# Mutations across the interface of a minibinder against an amidase

The target is an N-acetylmuramoyl-L-alanine amidase from Streptomycetaceae, an enzyme of the family that cuts the stem peptide from the sugar chain of bacterial peptidoglycan.

Target: MSRYREAAWLPLPENTTQPHITPTQLILHSAAAPWSPKRLRDFWNERGVTTESHFGVGYDGAVGQFMDTHVRADANASANNRAISVESAADTRNSDPWTPDQIDTLVEIMVWAHREHGIPARICRSETDPGFGVHRMFRKWSLDGTECPGKARAEQFTGTVFPRFLETLGGVLEPVVPTVELENLQYGKTNGDVVDLQKALIEHGGKIPAGATGYYGDQTRAAVAAFQRKQGWTGPAADGIPGVETCKRLNLRVA

Starting binder: MRRFEDFTPDEKREALKKLRAFEAALRKFGGDPEAAANMAGIPAENADNFLEIYRYYRRRRRF

Modelled complex:
Amino acid sequence: MSRYREAAWLPLPENTTQPHITPTQLILHSAAAPWSPKRLRDFWNERGVTTESHFGVGYDGAVGQFMDTHVRADANASANNRAISVESAADTRNSDPWTPDQIDTLVEIMVWAHREHGIPARICRSETDPGFGVHRMFRKWSLDGTECPGKARAEQFTGTVFPRFLETLGGVLEPVVPTVELENLQYGKTNGDVVDLQKALIEHGGKIPAGATGYYGDQTRAAVAAFQRKQGWTGPAADGIPGVETCKRLNLRVA
Amino acid sequence: MRRFEDFTPDEKREALKKLRAFEAALRKFGGDPEAAANMAGIPAENADNFLEIYRYYRRRRRF
Repeated sequence: MSRYREAAWLPLPENTTQPHITPTQLILHSAAAPWSPKRLRDFWNERGVTTESHFGVGYDGAVGQFMDTHVRADANASANNRAISVESAADTRNSDPWTPDQIDTLVEIMVWAHREHGIPARICRSETDPGFGVHRMFRKWSLDGTECPGKARAEQFTGTVFPRFLETLGGVLEPVVPTVELENLQYGKTNGDVVDLQKALIEHGGKIPAGATGYYGDQTRAAVAAFQRKQGWTGPAADGIPGVETCKRLNLRVA
Repeated sequence: MRRFEDFTPDEKREALKKLRAFEAALRKFGGDPEAAANMAGIPAENADNFLEIYRYYRRRRRF
């Protein structure tokens, strides 16, 4: 039985009839309604409605739990069998940001889920990758895509919610994970993404005598190739040009 | 968006769940199809198409 102690227990009938799951993901949503957890529960409980979430978070940060987190909720399409779902009050266009109270509550739920289920403290890198995310991140978390939770909240997730979650865990306080574009990480380029790459290489033991200059030259190419070889890669997979997996292992998010 | 008949059986069941949530949301939002689509988790630009699908299934089920 996995109930978040700080949530009001507002069970749906589906809590006793849906299949058992072992969650590896937690996905944040906007409800497109400015409703309290109780009122959101009442909507999920209307006749004929067979979609639901595990949690609802009101504008004031009040939290209700509608489903045990070992029970499947039908909010995430391809991820229904592995994801905890959290709905949050929003305007009817899903256009507004989370309130400070909502952010506090979302962080607390994420910390609880990490501790209760062992969900890794990272942003999901694919639709099946264990971790945390927002609904719009992967098309398969919906039927062919969604804008939920809205652009403002997606930006808050990476810029505020997830960093604060890491800080609250009391582990290594990581700076915001830099986001880079692969097209900026090419031989001969000069830009800020190259600075972020060079810093990440140095932190992982890479040798760049000139330092994090922002210029992708021979020293940077050699350091990338050396890091790729340390990952067990050879030949074209260790060519000194970073792909998505190289960046992920360097703690860089690819845009 | 793919056509409903091109969905797998599981995807059809998920789509019908969203259609029913869309119907319930229309009642809550005064017939505003964009708001209802957002609540049901379907693309708002497809709200008019979902409304036509809803009316088609409603007539077949003789509500």

## The site and the starting contacts

No binding was measured here: the structures and the effects of every mutation are a model's predictions.

The binder is a minibinder of 63 residues with three helices. The site it faces is mixed. A hydrophobic patch on the target is formed by A31, A32, A33, W35, L40, F43 and W44. Around it lie acidic residues (E46, D74, D144, E147), basic ones (R39, R47, R72, R93), and loops at G48 to T51 and S142 to T146.

In the starting model, the binder's helix 1 runs over much of this surface. Its K17 pairs with the target's D74, its R27 and K28 with E46, and its A24 and A25 rest on F43. Binder residues E34, N38 and M39 in helix 2 meet R93, T92 and the W35/F43 patch. Each variant below is compared with the reference, meaning the best design up to that point.

## The T92 edge and the W35/F43 patch

The first variant combines E14S in helix 1 with N38T in helix 2. Predicted binding to the target after E14S and N38T: reduced, tentatively. In the reference, E14 hydrogen-bonds to the target's N80 but sits near the like-charged D74, while the side chain of N38 hydrogen-bonds to the backbone of T92. The model finds no reliable placement for S14 or T38, so the loss cannot be assigned to either. The reference stays.

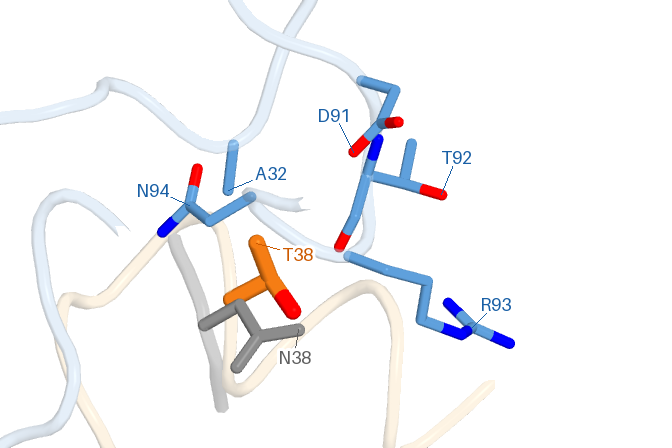
Close-up of N38T laid onto the earlier design's pose, with the old side chain in gray, the new one in orange and the target's A32, D91, T92, R93 and N94 in blue. The close-ups each come from a single predicted structure, whose polar contacts are dashed; the text counts only contacts that most of the models share.

It is through K28L and M39F that the next binder is modified, and its predicted affinity for the target holds steady. K28 packs against the target's W35 and F43 and pairs with E46; L28 keeps only the W35 contact. F39 adds A32, A33 and L40 to the W35 and F43 contacts of M39. Perhaps the added hydrophobic contact offsets the lost charge pair. The reference is kept.

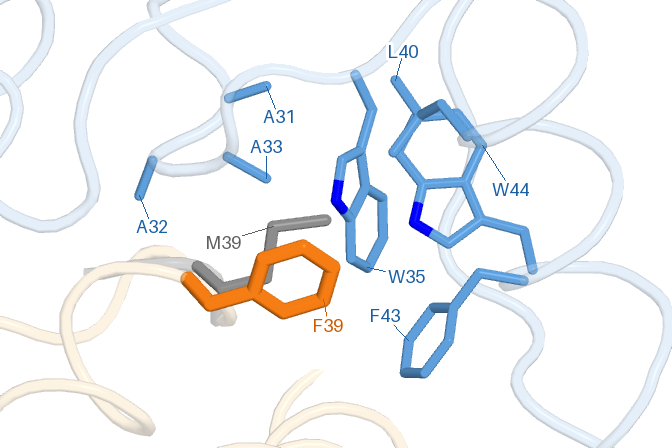
Close-up of M39F with the target's A31, A32, A33, W35, L40, F43 and W44.

What is modeled next is N38V alone, and it appears to impair binding to the target. The side chain of N38 hydrogen-bonds to the backbone of T92, and valine, being nonpolar, cannot replace that bond. This probably explains the loss, although V38 itself has no dependable modeled position. The reference does not change.

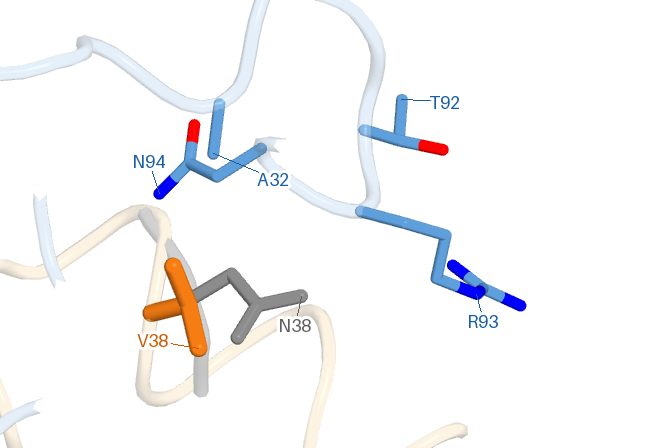
Close-up of N38V laid onto the earlier design's pose, with the target's A32, T92, R93 and N94.

With K28N and M39V, the binder is expected to bind less tightly. Both original side chains lie on W35 and F43, and K28 also pairs with E46. Neither N28 nor V39 is placed with confidence, so the contacts do not show which mutation matters. The variant is set aside.

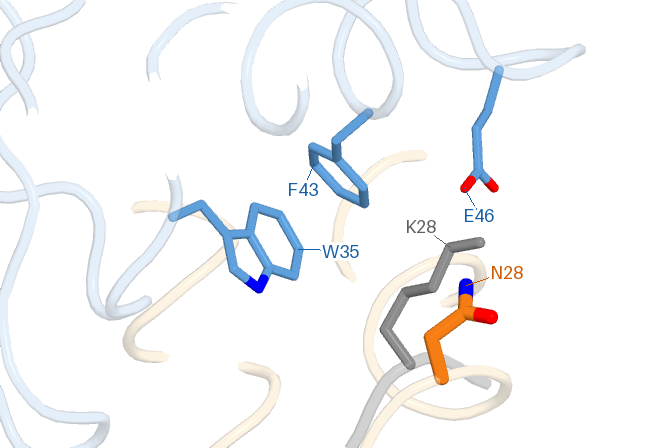
Close-up of K28N laid onto the earlier design's pose, with the target's W35, F43 and E46.

## Charges facing D74 and E46

The likely effect of K17M, in the middle of helix 1, is that predicted binding gets weaker. K17 packs on the target's T50 and forms a salt bridge with D74, though it also lies near the like-charged R72. Methionine carries no charge and cannot pair with D74, a plausible reason for the loss. The pose of M17 is uncertain, and the reference remains.

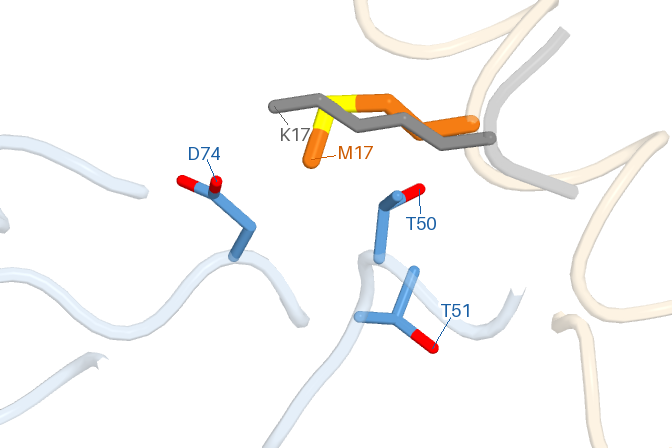
Close-up of K17M with the target's T50, T51 and D74.

The next variant carries K28N by itself; the binder is now predicted to bind the target far more readily. N28 gives up the salt bridge of K28 with E46, yet still packs on W35 and F43 and hydrogen-bonds to both R39 and E46. A short, polar amide probably suits this spot, where charged and aromatic target residues meet. Since K28N alone brings a large gain, the earlier loss with K28N and M39V points to V39 as the harmful partner. This variant becomes the reference.

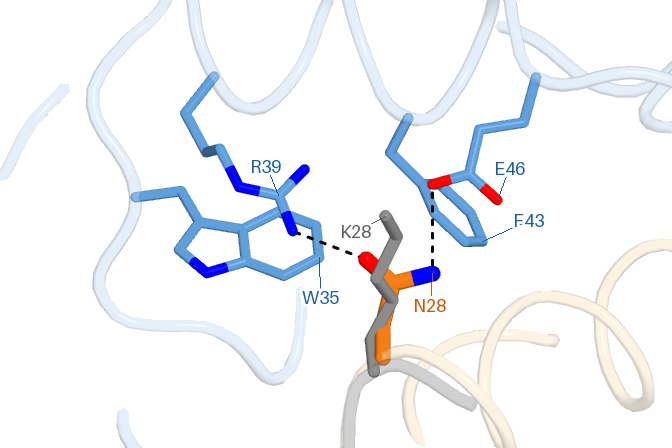
Close-up of K28N with the target's W35, R39, F43 and E46.

## From the L143 loop to F43

Predicted binding to the target after F7Y and A21V: improved, tentatively. Y7, in the loop before helix 1, keeps the packing of F7 on the target's L143 and adds a hydrogen bond to D144. On helix 1, A21 makes only slight contact with F43, V49 and T51, whereas V21 packs firmly on F43. Both changes plausibly help, one by polarity and the other by size, but they are not tested apart. The pair is carried forward.

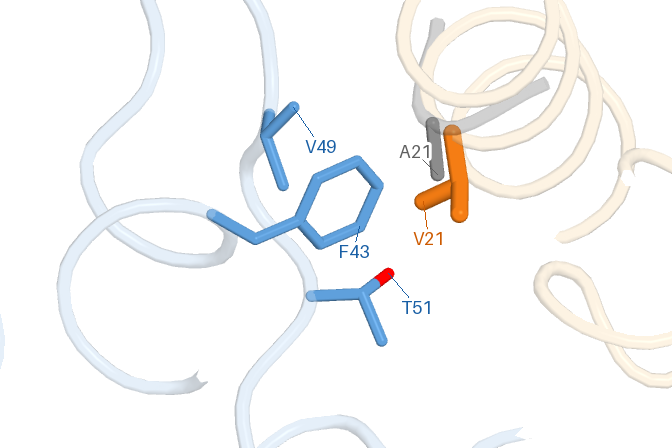
Close-up of A21V with the target's F43, V49 and T51.

It is through A15L and F50A that the binder is next modified, and its predicted affinity for the target rises. A15 in helix 1 only grazes L143, while the larger L15 packs against it. Position 50, in helix 3, has no steady target contact before or after. The visible gain is therefore at position 15, probably from the larger hydrophobic side chain, though a contribution from F50A cannot be excluded. Both mutations enter the reference.

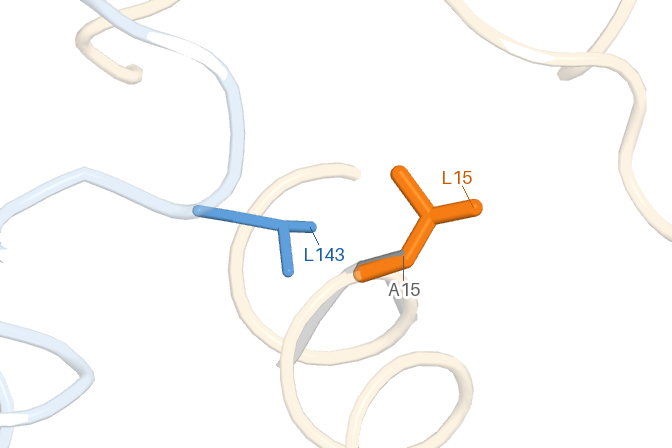
Close-up of A15L with the target's L143.

## Helix 2 and its following loop

What is modeled in this case is M39F, now beside N28, and it appears to impair binding to the target. M39 packs on A31, A32, W35 and F43; F39 touches these and also A33 and W44. Elsewhere the binder loses the contact of A25 with F43, the packing of E34 on R93 and the hydrogen bond from the backbone of G41 to T146. The bulkier aromatic ring may gain local contact at its neighbors' expense. M39 is retained.

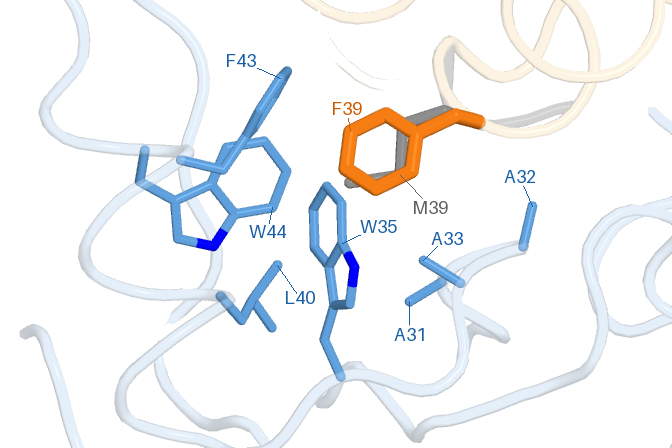
Close-up of M39F in the newer reference, with the target's A31, A32, A33, W35, L40, F43 and W44.

With K18Q and M39F, the binder is expected to bind less tightly. K18 packs on S142 and L143 and its side chain hydrogen-bonds to the backbone of S142, whereas Q18 retains only a faint touch on L143. F39 makes the same contacts as in the previous variant, and A25 and G41 again lose theirs. Because M39F alone is already predicted to be harmful, the result does not show whether K18Q adds a cost. The reference holds.

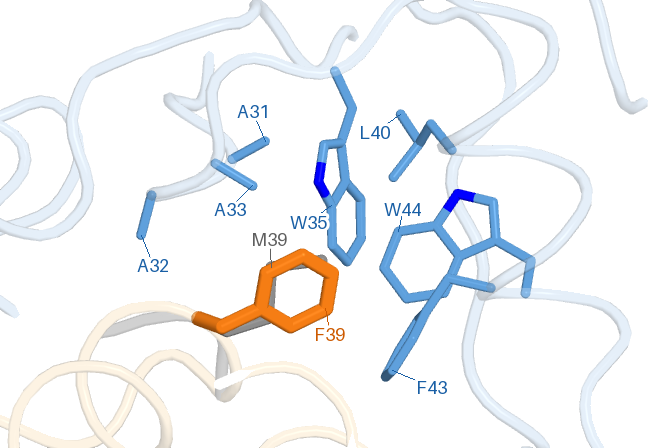
Close-up of M39F, modeled together with K18Q, with the target's A31, A32, A33, W35, L40, F43 and W44.

The likely effect of A25V and G41E is that predicted binding gets much weaker. A25 lies on F43, and the backbone of G41 hydrogen-bonds to T146. Both replacements are larger, and crowding is a possible cause, but neither new side chain has a trustworthy position. The two mutations share the blame, and neither is kept.

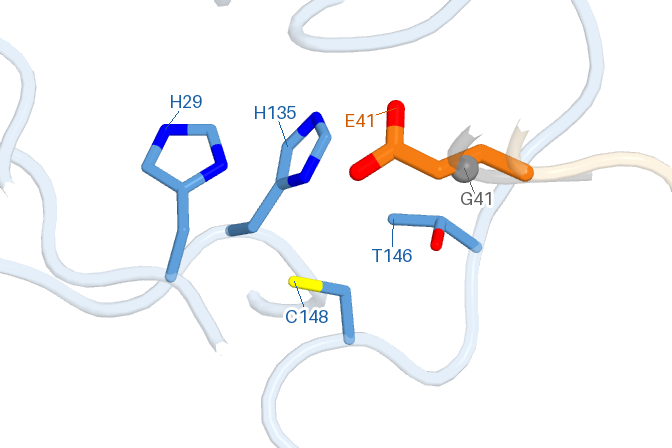
Close-up of G41E with the target's H29, H135, T146 and C148.

## Helix 3

The next variant carries R58E; the binder is now predicted to bind the target about as before. Neither R58 nor E58 has a steady contact with the target, so even a reversal of charge has little to act on directly. The reference continues with R58.

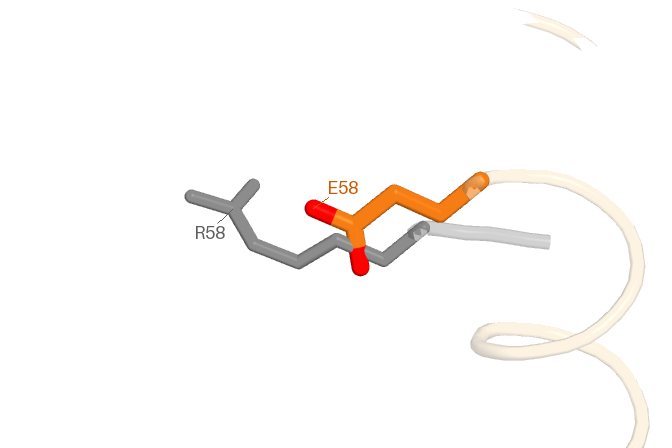
Close-up of R58E, with no target residue close enough to be drawn.

Predicted binding to the target after E52S, also in the binder's helix 3: unchanged, tentatively. Here too, neither side chain steadily meets the target, which fits the small effect. E52 stays in the reference.

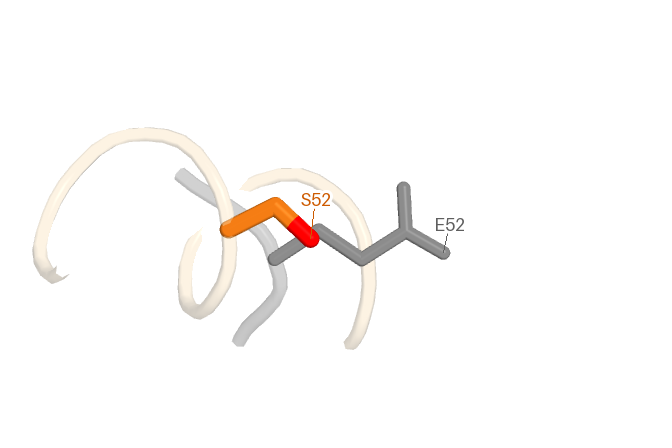
Close-up of E52S in the binder, with no target residue close enough to be drawn.

## G48, T146 and the W35/F43 face

It is through R20W and P43D that the binder is modified, and its predicted affinity for the target falls. W20 still packs on G48, as R20 does. P43, in the loop after helix 2, packs on G145 and T146, while D43 has no steady contact; the hydrogen bond from the backbone of G41 to T146 also goes. Lost packing around T146 is the likelier reason, but the two mutations are not separated. Neither is adopted.

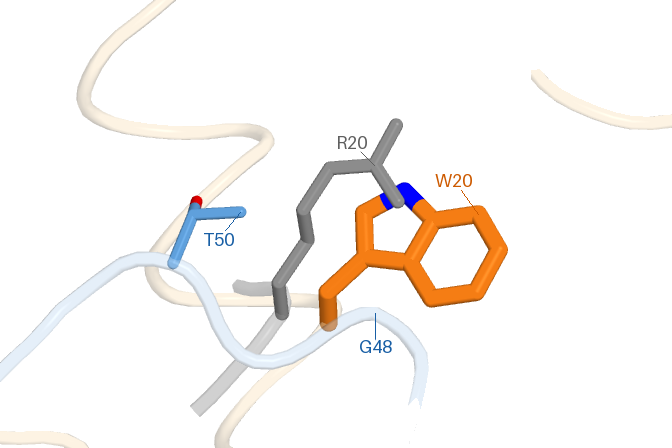
Close-up of R20W with the target's G48 and T50.

What is modeled next is N28Y, and it appears to impair binding to the target. Y28 packs on W35 and R39 but loses the contact with F43 and the hydrogen bonds to R39 and E46. Nearby, F29 loses A33 and W35, and D32 loses its salt bridge with R93. Tyrosine is polar too, so its greater size is the more likely problem. N28 remains.

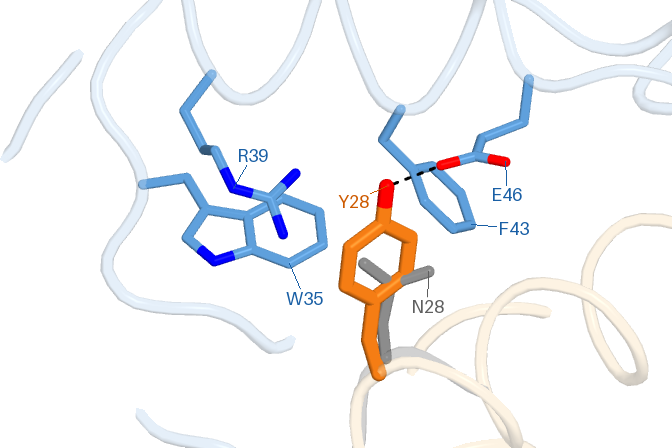
Close-up of N28Y with the target's W35, R39, F43 and E46.

With V21I and A24D, the binder is expected to bind less tightly. I21 still packs on F43 but exchanges T51 for the target's E52. D24 also stays on F43 and forms a salt bridge with R47, yet it sits close to E46, which carries the same charge. Y7 loses its packing on L143 and R20 its contact with G48. Repulsion from E46 may contribute, though the pair cannot be divided. The reference stands.

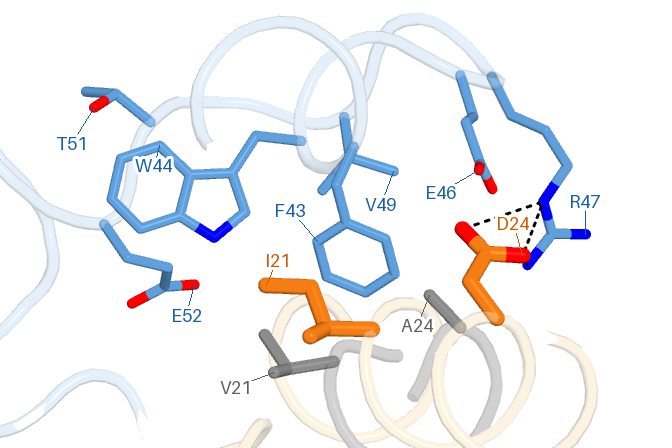
Close-up of V21I and A24D with the target's F43, W44, E46, R47, V49, T51 and E52.

## Salt bridges at D144 and R93

The likely effect of R2M and E34D is that predicted binding gets weaker. R2 forms a salt bridge with D144, and E34 packs on and pairs with R93. M2 has no charge, D34 is shorter than glutamate, and neither keeps a steady contact. The loss of two charge pairs is a reasonable explanation, without showing which counts for more. The reference is unchanged.

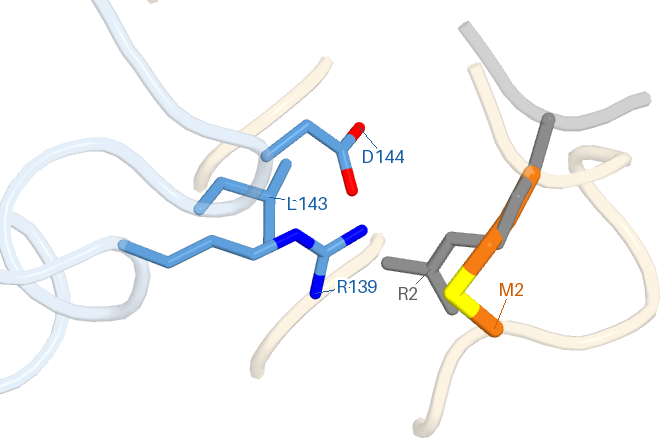
Close-up of R2M with the target's R139, L143 and D144.

## The final design

The best design overall is the one that carries F7Y, A15L, A21V, K28N and F50A. It is predicted to bind far better than the starting binder, and its modeled interface is confident.

Final binder: MRRFEDYTPDEKRELLKKLRVFEAALRNFGGDPEAAANMAGIPAENADNALEIYRYYRRRRRF

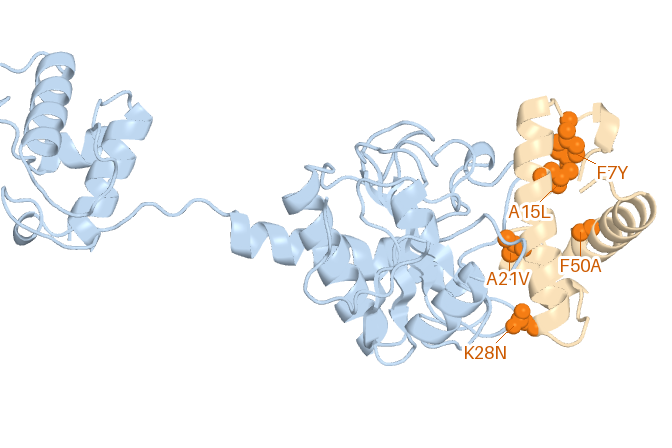
The whole final complex, with the target in pale blue, the binder in pale orange and the side chains that differ from the start as orange spheres.

## What this target wants from a binder

The predictions favor a helix 1 that changes character along its length. At position 28, beside W35, R39, F43 and E46, they favor asparagine: it far outranks lysine, and tyrosine loses ground. At position 17, a positive charge facing D74 is preferred to methionine. Close to L143, leucine at 15 and tyrosine at 7 look favorable, as does valine at 21 against F43, but each arrived with another mutation.

In helix 2, N38 should keep its side-chain hydrogen bond to the backbone of T92, since valine alone is predicted to weaken binding. M39 suits the W35/F43 patch when N28 is present; phenylalanine there touches more of the target yet is predicted to be worse.

Other advice is more tentative, because it rests on paired mutations. It is to keep small residues at 25 and 41, proline at 43 and the salt bridges of R2 and E34, and to avoid an acid at 24, near E46. Positions 52 and 58, which lack steady target contact, appear tolerant of the single changes tried and offer little direct leverage on predicted binding.